Designing a minibinder against a HutD-family protein

The chemical problem at this site is that charged and nonpolar groups sit side by side. The target, a HutD-family protein from Bacillota, presents arginines, aspartates, aromatic rings and exposed backbone, and a binder has to compensate for the water it strips from each polar group it covers. All the structures and outcomes here are model predictions, not experimental results.

Target sequence: MTLTHLTPADYVTTQWSGGATTQLAIAPKGAVYADRDFLWRLSSATVELDESDFTPLPAYDRVISTLRGDMVLAHNGGERLTLHPYEIHDFSGADDTHSWGRCTDFNLMLRRGQCRGCVTAHFPHGTETLALHAGETALLFCGEGSVTLHAGTETLTLAAHESALIGDAPAQLTVEGSAKLMLAQMYR

Starting binder sequence: MKALTPAEAAIDKALKKIIAYLIDYFHDSGGSGRSERMRKILLSLLPELDPDDRDGSDRRASSRRRR

The two are predicted to dock like this:
Amino acid sequence: MTLTHLTPADYVTTQWSGGATTQLAIAPKGAVYADRDFLWRLSSATVELDESDFTPLPAYDRVISTLRGDMVLAHNGGERLTLHPYEIHDFSGADDTHSWGRCTDFNLMLRRGQCRGCVTAHFPHGTETLALHAGETALLFCGEGSVTLHAGTETLTLAAHESALIGDAPAQLTVEGSAKLMLAQMYR
Amino acid sequence: MKALTPAEAAIDKALKKIIAYLIDYFHDSGGSGRSERMRKILLSLLPELDPDDRDGSDRRASSRRRR
Repeated sequence: MTLTHLTPADYVTTQWSGGATTQLAIAPKGAVYADRDFLWRLSSATVELDESDFTPLPAYDRVISTLRGDMVLAHNGGERLTLHPYEIHDFSGADDTHSWGRCTDFNLMLRRGQCRGCVTAHFPHGTETLALHAGETALLFCGEGSVTLHAGTETLTLAAHESALIGDAPAQLTVEGSAKLMLAQMYR
Repeated sequence: MKALTPAEAAIDKALKKIIAYLIDYFHDSGGSGRSERMRKILLSLLPELDPDDRDGSDRRASSRRRR
């Protein structure tokens, strides 16, 4: 098991015409998003336009949510759906996806056929145990509040906007505190 | 500055999507020098077509072209 404490100083933030995108983590280590050959990537973007498009990424499945603000989405000109903060939605990077609303998003990209994954929201108030895919990869992101996590024999405290990247994960993770969390799990 | 017509915007969007598909095609066909060369050419086109694309952004503004 590996446990890496990530803080805003460790993230990579870039500007785009409608806000900023912060990359929390990417795999394999050292991969570059622009090369379009990464296994998975987790990011959070500020969206400061009333409307925007998602980048076409045909080889990737995407899991989208918001940390702040509502997002309205439509795929391929279809029906609109509304995401409220910490609601989770899966779609294909091959879709033509349009969004409405100003928000801060949370986005996991998974190279189709090579990596599966999911994102779940958790709102501990006290102690909570989370199931992990043993031997795989997880990232726990603290969106609001703070938590102390226990993974195997290791302990780590996360403040807001900090995360823990867990490699060769244990079967479960215990969290203690009061927070709004996103748990991303990446597995074969 | 010139706004794209609806037809021009549709073509621009389709072009970017086709380039993205080709990048993935040549990645999956890897192991030949020609495939890797084609892939590098296609990757170099994305920021020319959409300045937001190479900066780590998975979001972009409406399709527009600068003069």

The 67-residue binder lays helix 1 along the target, adds contacts from helices 2 and 3, and runs the following loop past target Trp16 and Thr55. Each step makes one or more replacements in the working design, meaning the best binder so far. Residues belong to the binder unless marked as the target's.

Step 1. The Leu46Pro/Arg59Met variant shows poorer predicted binding and is dropped. Leu46, in helix 2, only grazes target Arg36. Arg59, in the loop, lies against target Trp16, Val47 and Phe54, hydrogen-bonds to target Ser52 and Ser99, and forms a salt bridge with target Asp105. Methionine cannot supply those polar contacts, and proline may strain the helix. The variant cannot be placed reliably on the target, and either replacement could be responsible.

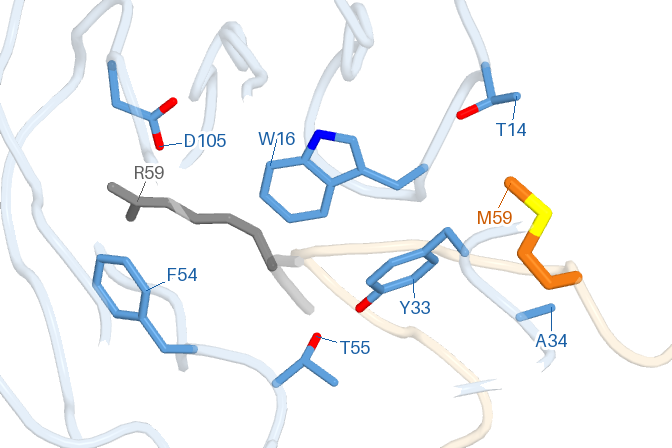
Arg59Met overlaid on the earlier pose near target Trp16, Phe54 and Asp105, with the old side chain gray, the new one orange and target residues blue. The close-ups each come from a single predicted structure, whose polar contacts are dashed; a bond that most other predictions lack is treated as absent in the text.

Step 2. Compared with the working design, Arg60Val is predicted to bind far worse, so it is set aside. Loop residue Arg60 pairs its backbone with that of target Asp53 and rests against target Asp53 and Thr55, though it also brings positive charge close to target Arg36. Valine removes that charge but yields no dependable bound structure. Lost packing may matter in this sequence background, but the contacts do not settle it.

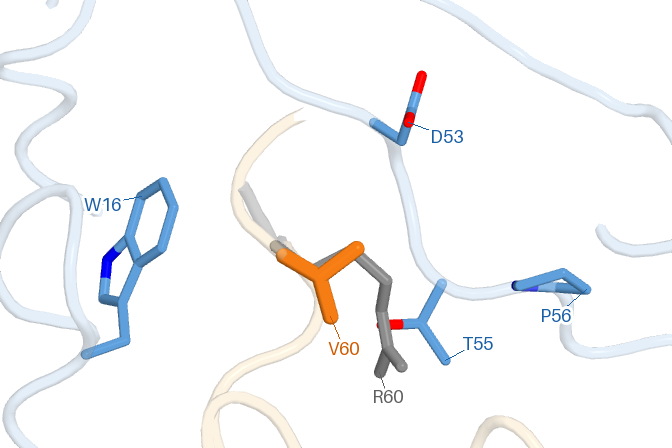
Arg60Val with target Trp16, Asp53, Thr55 and Pro56.

Step 3. If we introduce Lys17Gly/Arg54Met, we see much looser predicted binding, and neither is kept. Lys17, in helix 1, hydrogen-bonds to the backbone of target Ala94, while Arg54, in helix 3, has no lasting partner on the target. Glycine gives up that bond and generally destabilizes helices. That is a plausible cause, but the new geometry is uncertain and the methionine may contribute.

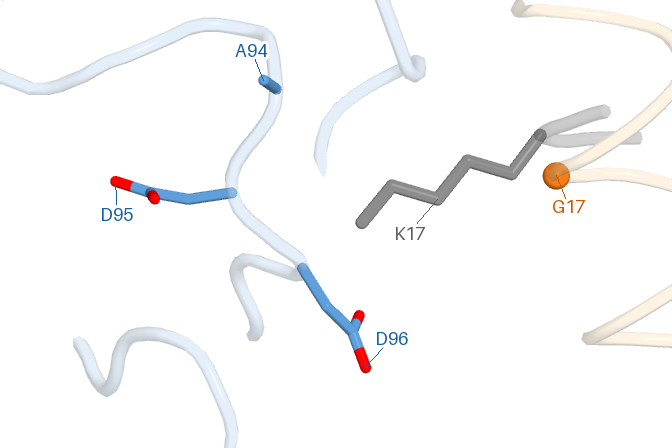
Lys17Gly overlaid on the earlier pose beside target Ala94, Asp95 and Asp96.

Step 4. With Ser29Pro in place, the binder falls far below the working design in predicted binding, so serine stays. Ser29 makes no consistent target contact, yet the variant has no well-defined binding mode. The likely explanation is structural: this position is in helix 1, and proline lacks the amide hydrogen that helical hydrogen bonding needs.

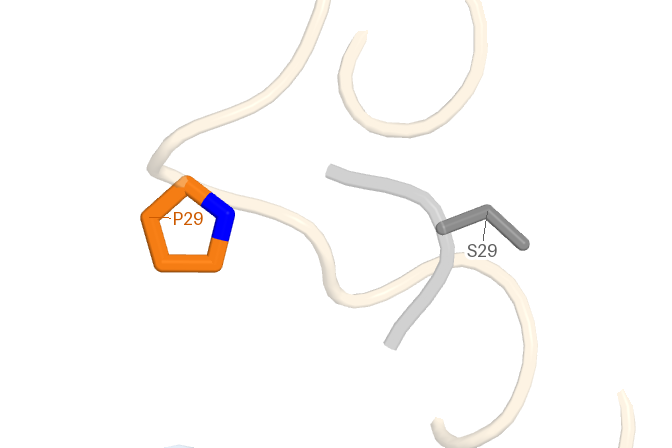
Ser29Pro overlaid on the earlier pose, with no target residue close enough to draw.

Step 5. For Lys13Glu/Asp53Pro, predicted binding moves downward, and the pair is discarded. Both original residues form salt bridges, Lys13 (helix 1) with target Asp96 and Asp53 (helix 3) with target Arg36. One replacement reverses a charge, while the other removes a charge and puts proline in a helix. Either could hurt, and there is no trustworthy complex to inspect.

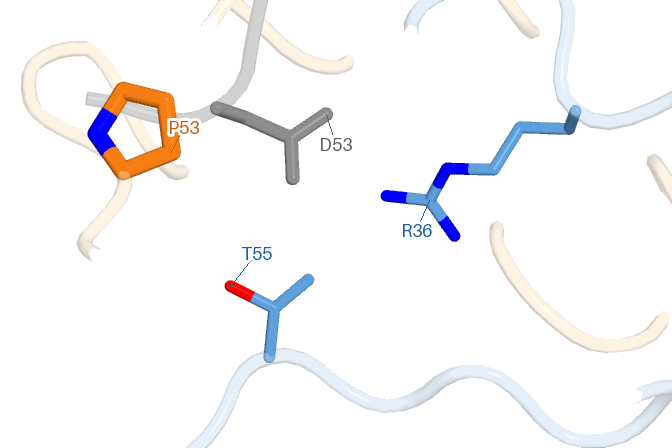
Asp53Pro beside target Arg36 and Thr55.

Step 6. In this model, Arg60Val/Ala61Lys appears to leave the binder far worse at binding, and the working design stands. Ala61, in the loop, only brushes target Trp16, Ser17 and Leu49. As with Arg60Val alone, the new contacts are unresolved. Putting a positive charge one position along evidently does not rescue the valine variant.

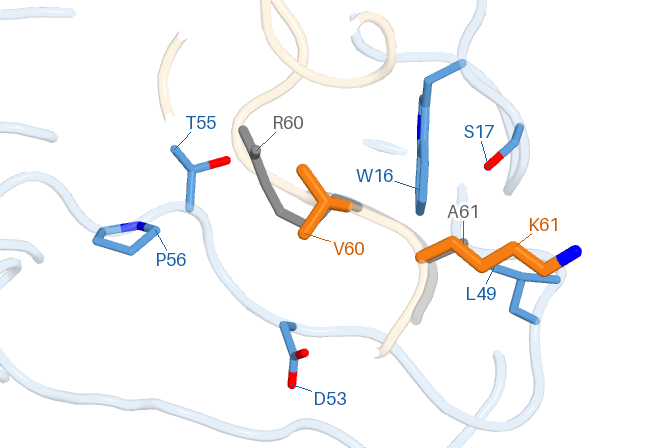
Arg60Val/Ala61Lys among target Trp16, Ser17, Leu49, Asp53 and Thr55.

Step 7. The His27Tyr/Ser44Ala variant shows much poorer predicted binding and is dropped. His27, in helix 1, sits against target Asp37 and Arg111 and hydrogen-bonds to the latter, whereas Ser44, in helix 2, has no stable target contact. The larger tyrosine may not fit the histidine's polar niche, but the variant docks ambiguously and the two replacements cannot be separated.

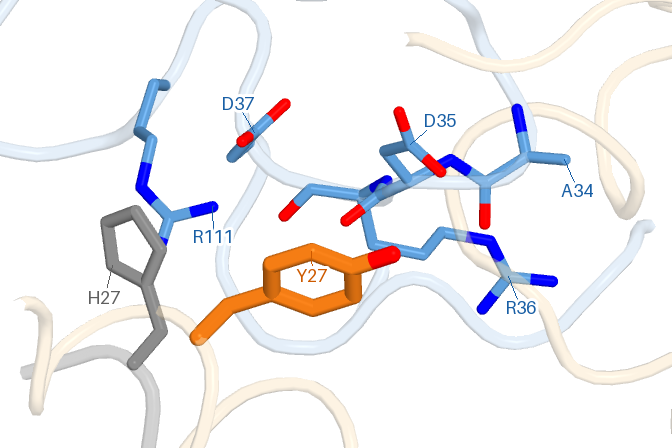
His27Tyr overlaid on the earlier pose near target Arg36, Asp37 and Arg111.

Step 8. Set against the working design, Gly56Leu is judged about equivalent in predicted binding, so glycine stays. This loop position keeps its backbone hydrogen bond to target Arg41, and leucine adds contact with target Val12, Thr14 and Gln23. Asp58 also gains a salt bridge to target Arg41. There is room for a side chain, then, though the extra packing may be offset by losing glycine's backbone freedom.

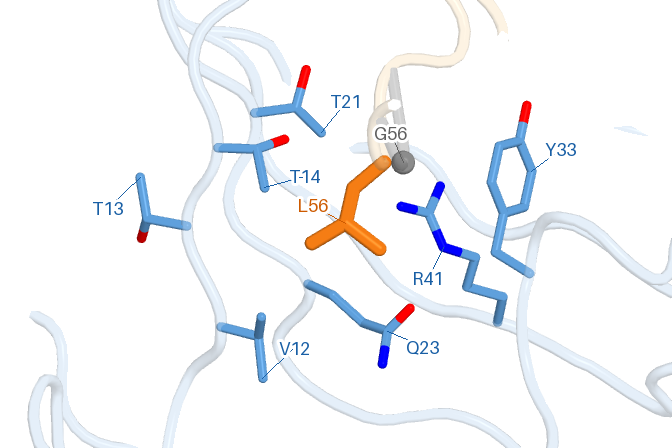
Gly56Leu with target Val12, Thr14, Gln23 and Arg41.

Step 9. If we introduce Leu43Phe/Asp52Glu, the model gives far looser binding, and neither carries forward. Leu43, in helix 2, leans on target Asp35 and Arg36. Asp52, in helix 3, fits against target Trp16 and Ser17, hydrogen-bonding to that serine's side chain and backbone. Both replacements keep the general chemistry but add size, which could spoil a close fit. No convincing complex emerges to show where.

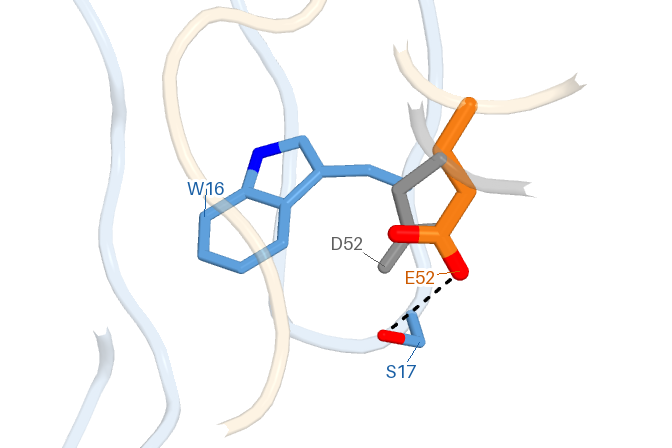
Asp52Glu next to target Trp16 and Ser17.

Step 10. With Gly56Lys in place, the binder is predicted to underperform the working design, which is retained. The lysine's contacts are uncertain, but the glycine backbone bonds to target Arg41. Since leucine is tolerated here, bulk alone is an unlikely explanation, and repulsion from that arginine is a reasonable guess.

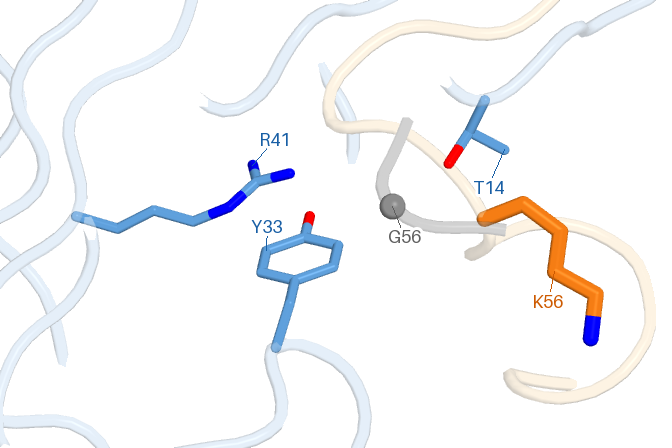
Gly56Lys near target Thr14, Tyr33 and Arg41.

Step 11. For Pro47Ala/Arg60Val, predicted binding moves upward, and this becomes the working design. Position 47, in helix 2, has no persistent target contact before or after. Val60 keeps the backbone pairing with target Asp53, giving up the arginine's packing along with its charge near target Arg36. Elsewhere, Lys17 meets target Pro56, Ser62 meets target Glu51 and binder Asp53 hydrogen-bonds to target Tyr33, while Lys13 stops packing against target Asp96. Only Pro47Ala distinguishes this variant from step 2, so a more regular helix 2 may be what lets valine work. Whether alanine would help alone is untested.

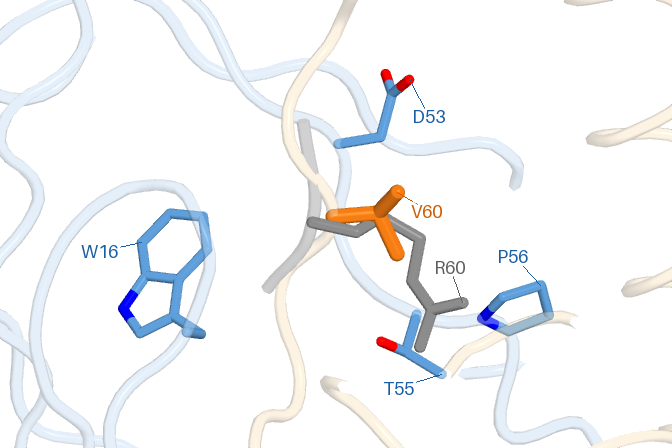
Arg60Val beside target Trp16, Asp53, Thr55 and Pro56.

Step 12. In this model, Arg54Ala appears to leave the binder no better or worse, and it is not adopted. Either residue at this helix 3 position only skims target Ala34. Leu43 gains contact with target Arg36, and binder Asp53 with target Tyr33 and Thr55, without a clear net benefit. The arginine side chain looks dispensable.

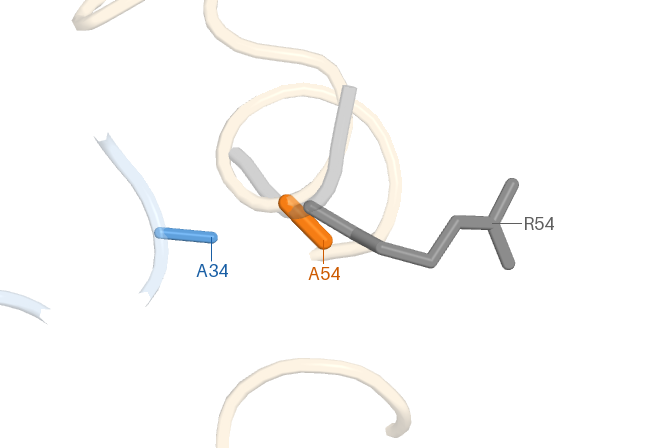
Arg54Ala near target Ala34.

Step 13. The Ser62Pro variant shows better predicted binding and carries forward. Serine rests against target Glu51; proline reaches both target Glu51 and Ser52, and Val60 now contacts target Thr55. Unlike the prolines introduced earlier, this one sits in a loop, where restricting the backbone may hold the neighboring residues in their bound shape.

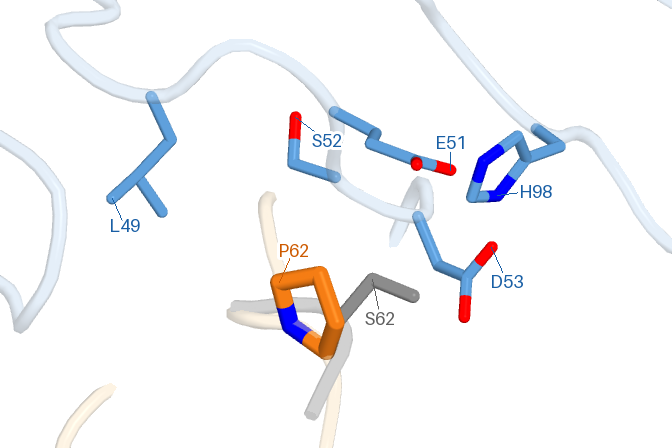
Ser62Pro with target Leu49, Glu51, Ser52 and Asp53.

Step 14. Compared with the working design, His27Ala is judged worse in predicted binding, so histidine stays. It both touches and hydrogen-bonds to target Arg111, which alanine scarcely reaches. Because alanine suits helices well, this single replacement points to the lost interaction as the cause.

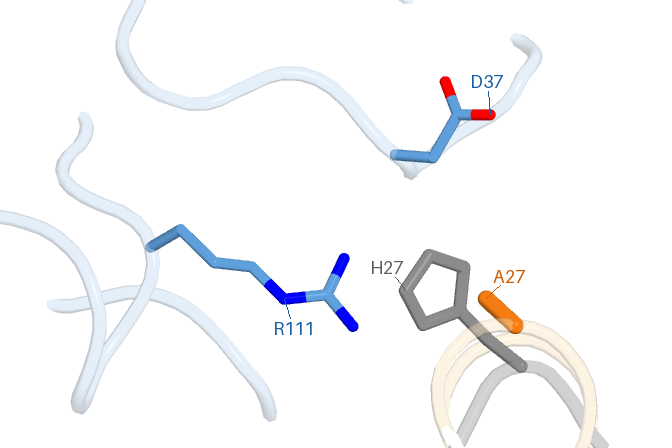
His27Ala facing target Asp37 and Arg111.

Step 15. If we introduce Asp58Trp, predicted binding loosens greatly, and the variant is discarded. Asp58, in the loop, forms a salt bridge with target Arg62, hydrogen-bonds to target Asn107, lies against target Met109 and bonds through its backbone to target Thr55. It appears well matched despite the like charge of nearby target Asp105. With tryptophan, the binder shifts and the new residue merely grazes target Thr14. Some packing appears elsewhere, but Asp55 and Gly56 lose their backbone bonds to target Thr14 and Arg41, and Ser57 leaves target Trp16. The bulky ring probably cannot occupy this polar site and displaces its neighbors too.

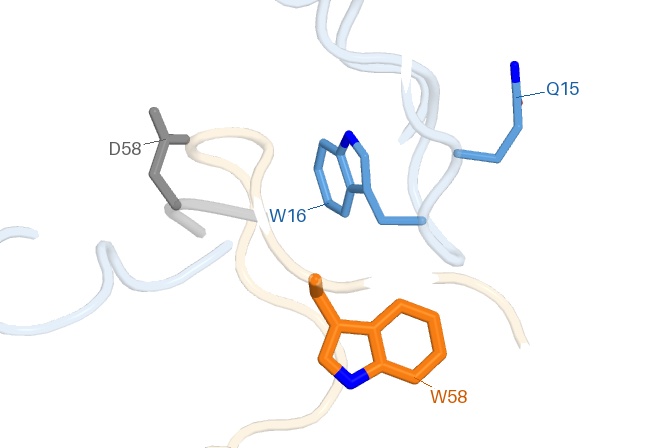
Asp58Trp near target Gln15 and Trp16, with the old binder overlaid on the new pose.

Step 16. With Asp55Gln in place, the binder is predicted to outperform the working design and takes its place. This helix 3 position makes the same backbone hydrogen bond to target Thr14 either way. Ala20 gains contact with target Pro56, while binder Asp53 loses its bond to target Tyr33 and Val60 its packing against target Thr55. These contacts do not explain the gain, though reduced repulsion among the binder's clustered aspartates is one possibility.

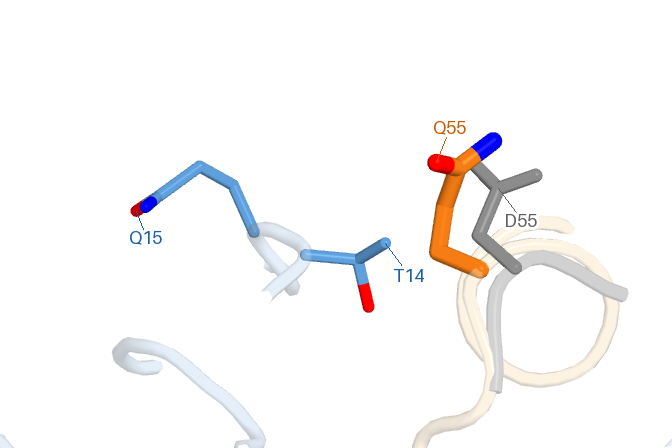
Asp55Gln beside target Thr14 and Gln15.

Step 17. For Glu36Gln, predicted binding moves in neither direction, so glutamate stays. Neither residue engages the target consistently from this helix 2 position. Hydrogen bonds appear from Arg39 to the backbone of target Arg36 and from the Ser57 backbone to target Tyr33, but they bring no evident advantage.

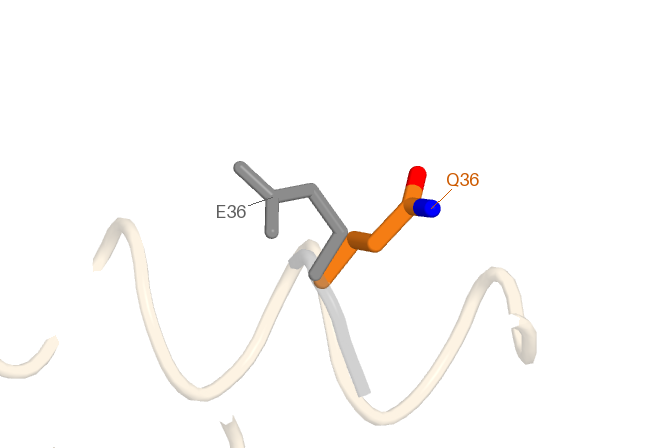
Glu36Gln, with no target residue close enough to draw.

Step 18. In this model, Asp53Ser/Gly56Trp appears to leave the binder far worse at binding, and neither is kept. Ser53 loses the salt bridge to target Arg36 and makes only glancing contacts. Trp56 keeps the backbone bond to target Arg41 and spreads over target Val12, Thr14, Gln23 and Tyr33. The lost charge pair is a plausible cause, but tryptophan could also strain a loop that accepts leucine.

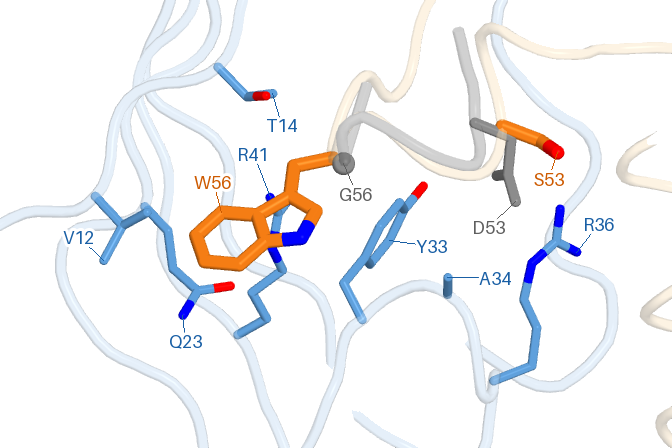
Asp53Ser/Gly56Trp among target Val12, Thr14, Gln23, Tyr33, Arg36 and Arg41.

The best design overall comes from step 16 and carries Pro47Ala/Asp55Gln/Arg60Val/Ser62Pro. It is predicted to bind far better than the starting binder, and its interface is modelled with confidence.

Final binder sequence: MKALTPAEAAIDKALKKIIAYLIDYFHDSGGSGRSERMRKILLSLLAELDPDDRQGSDRVAPSRRRR

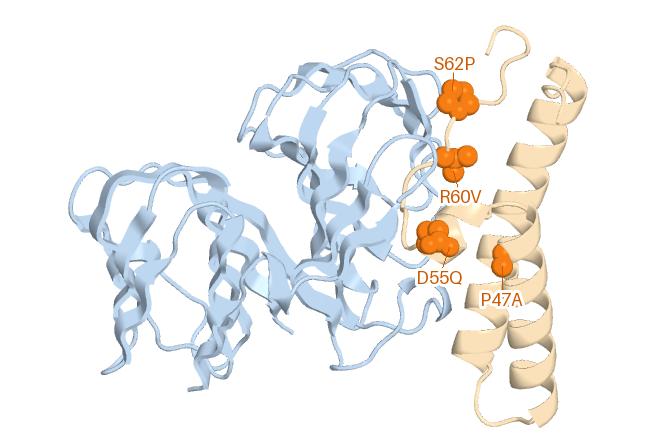
The final complex, with the target pale blue, the binder pale orange and the side chains that differ from the start as orange spheres.

So what does this target want? The predictions favor a loop anchored by two charged residues: a small acid at 58 facing target Arg62 and Asn107, and an arginine at 59 that lies against target Trp16 and Phe54 while reaching target Asp105. Backbone hydrogen bonds from positions 55, 56 and 58 to 60 support them. On helix 1, the predictions favor histidine at 27 against target Arg111. The evidence is most direct for Asp58 and His27. Arg59, Lys13, Lys17, Leu43, Asp52 and Asp53 also look worth keeping, although they are only ever replaced in pairs, and Lys13 ends up bridging to target Asp53 in place of target Asp96. Ala20, Tyr21, Ile23, Asp24, Asp28 and Arg39 make contacts too, but remain untested.

The predicted gains come from around those anchors: glutamine at 55, proline at 62, and valine at 60 when accompanied by alanine at 47. The predictions argue against new prolines in the helices, a bulky aromatic at 58, lysine at 56, and assuming that more contacts must mean tighter binding.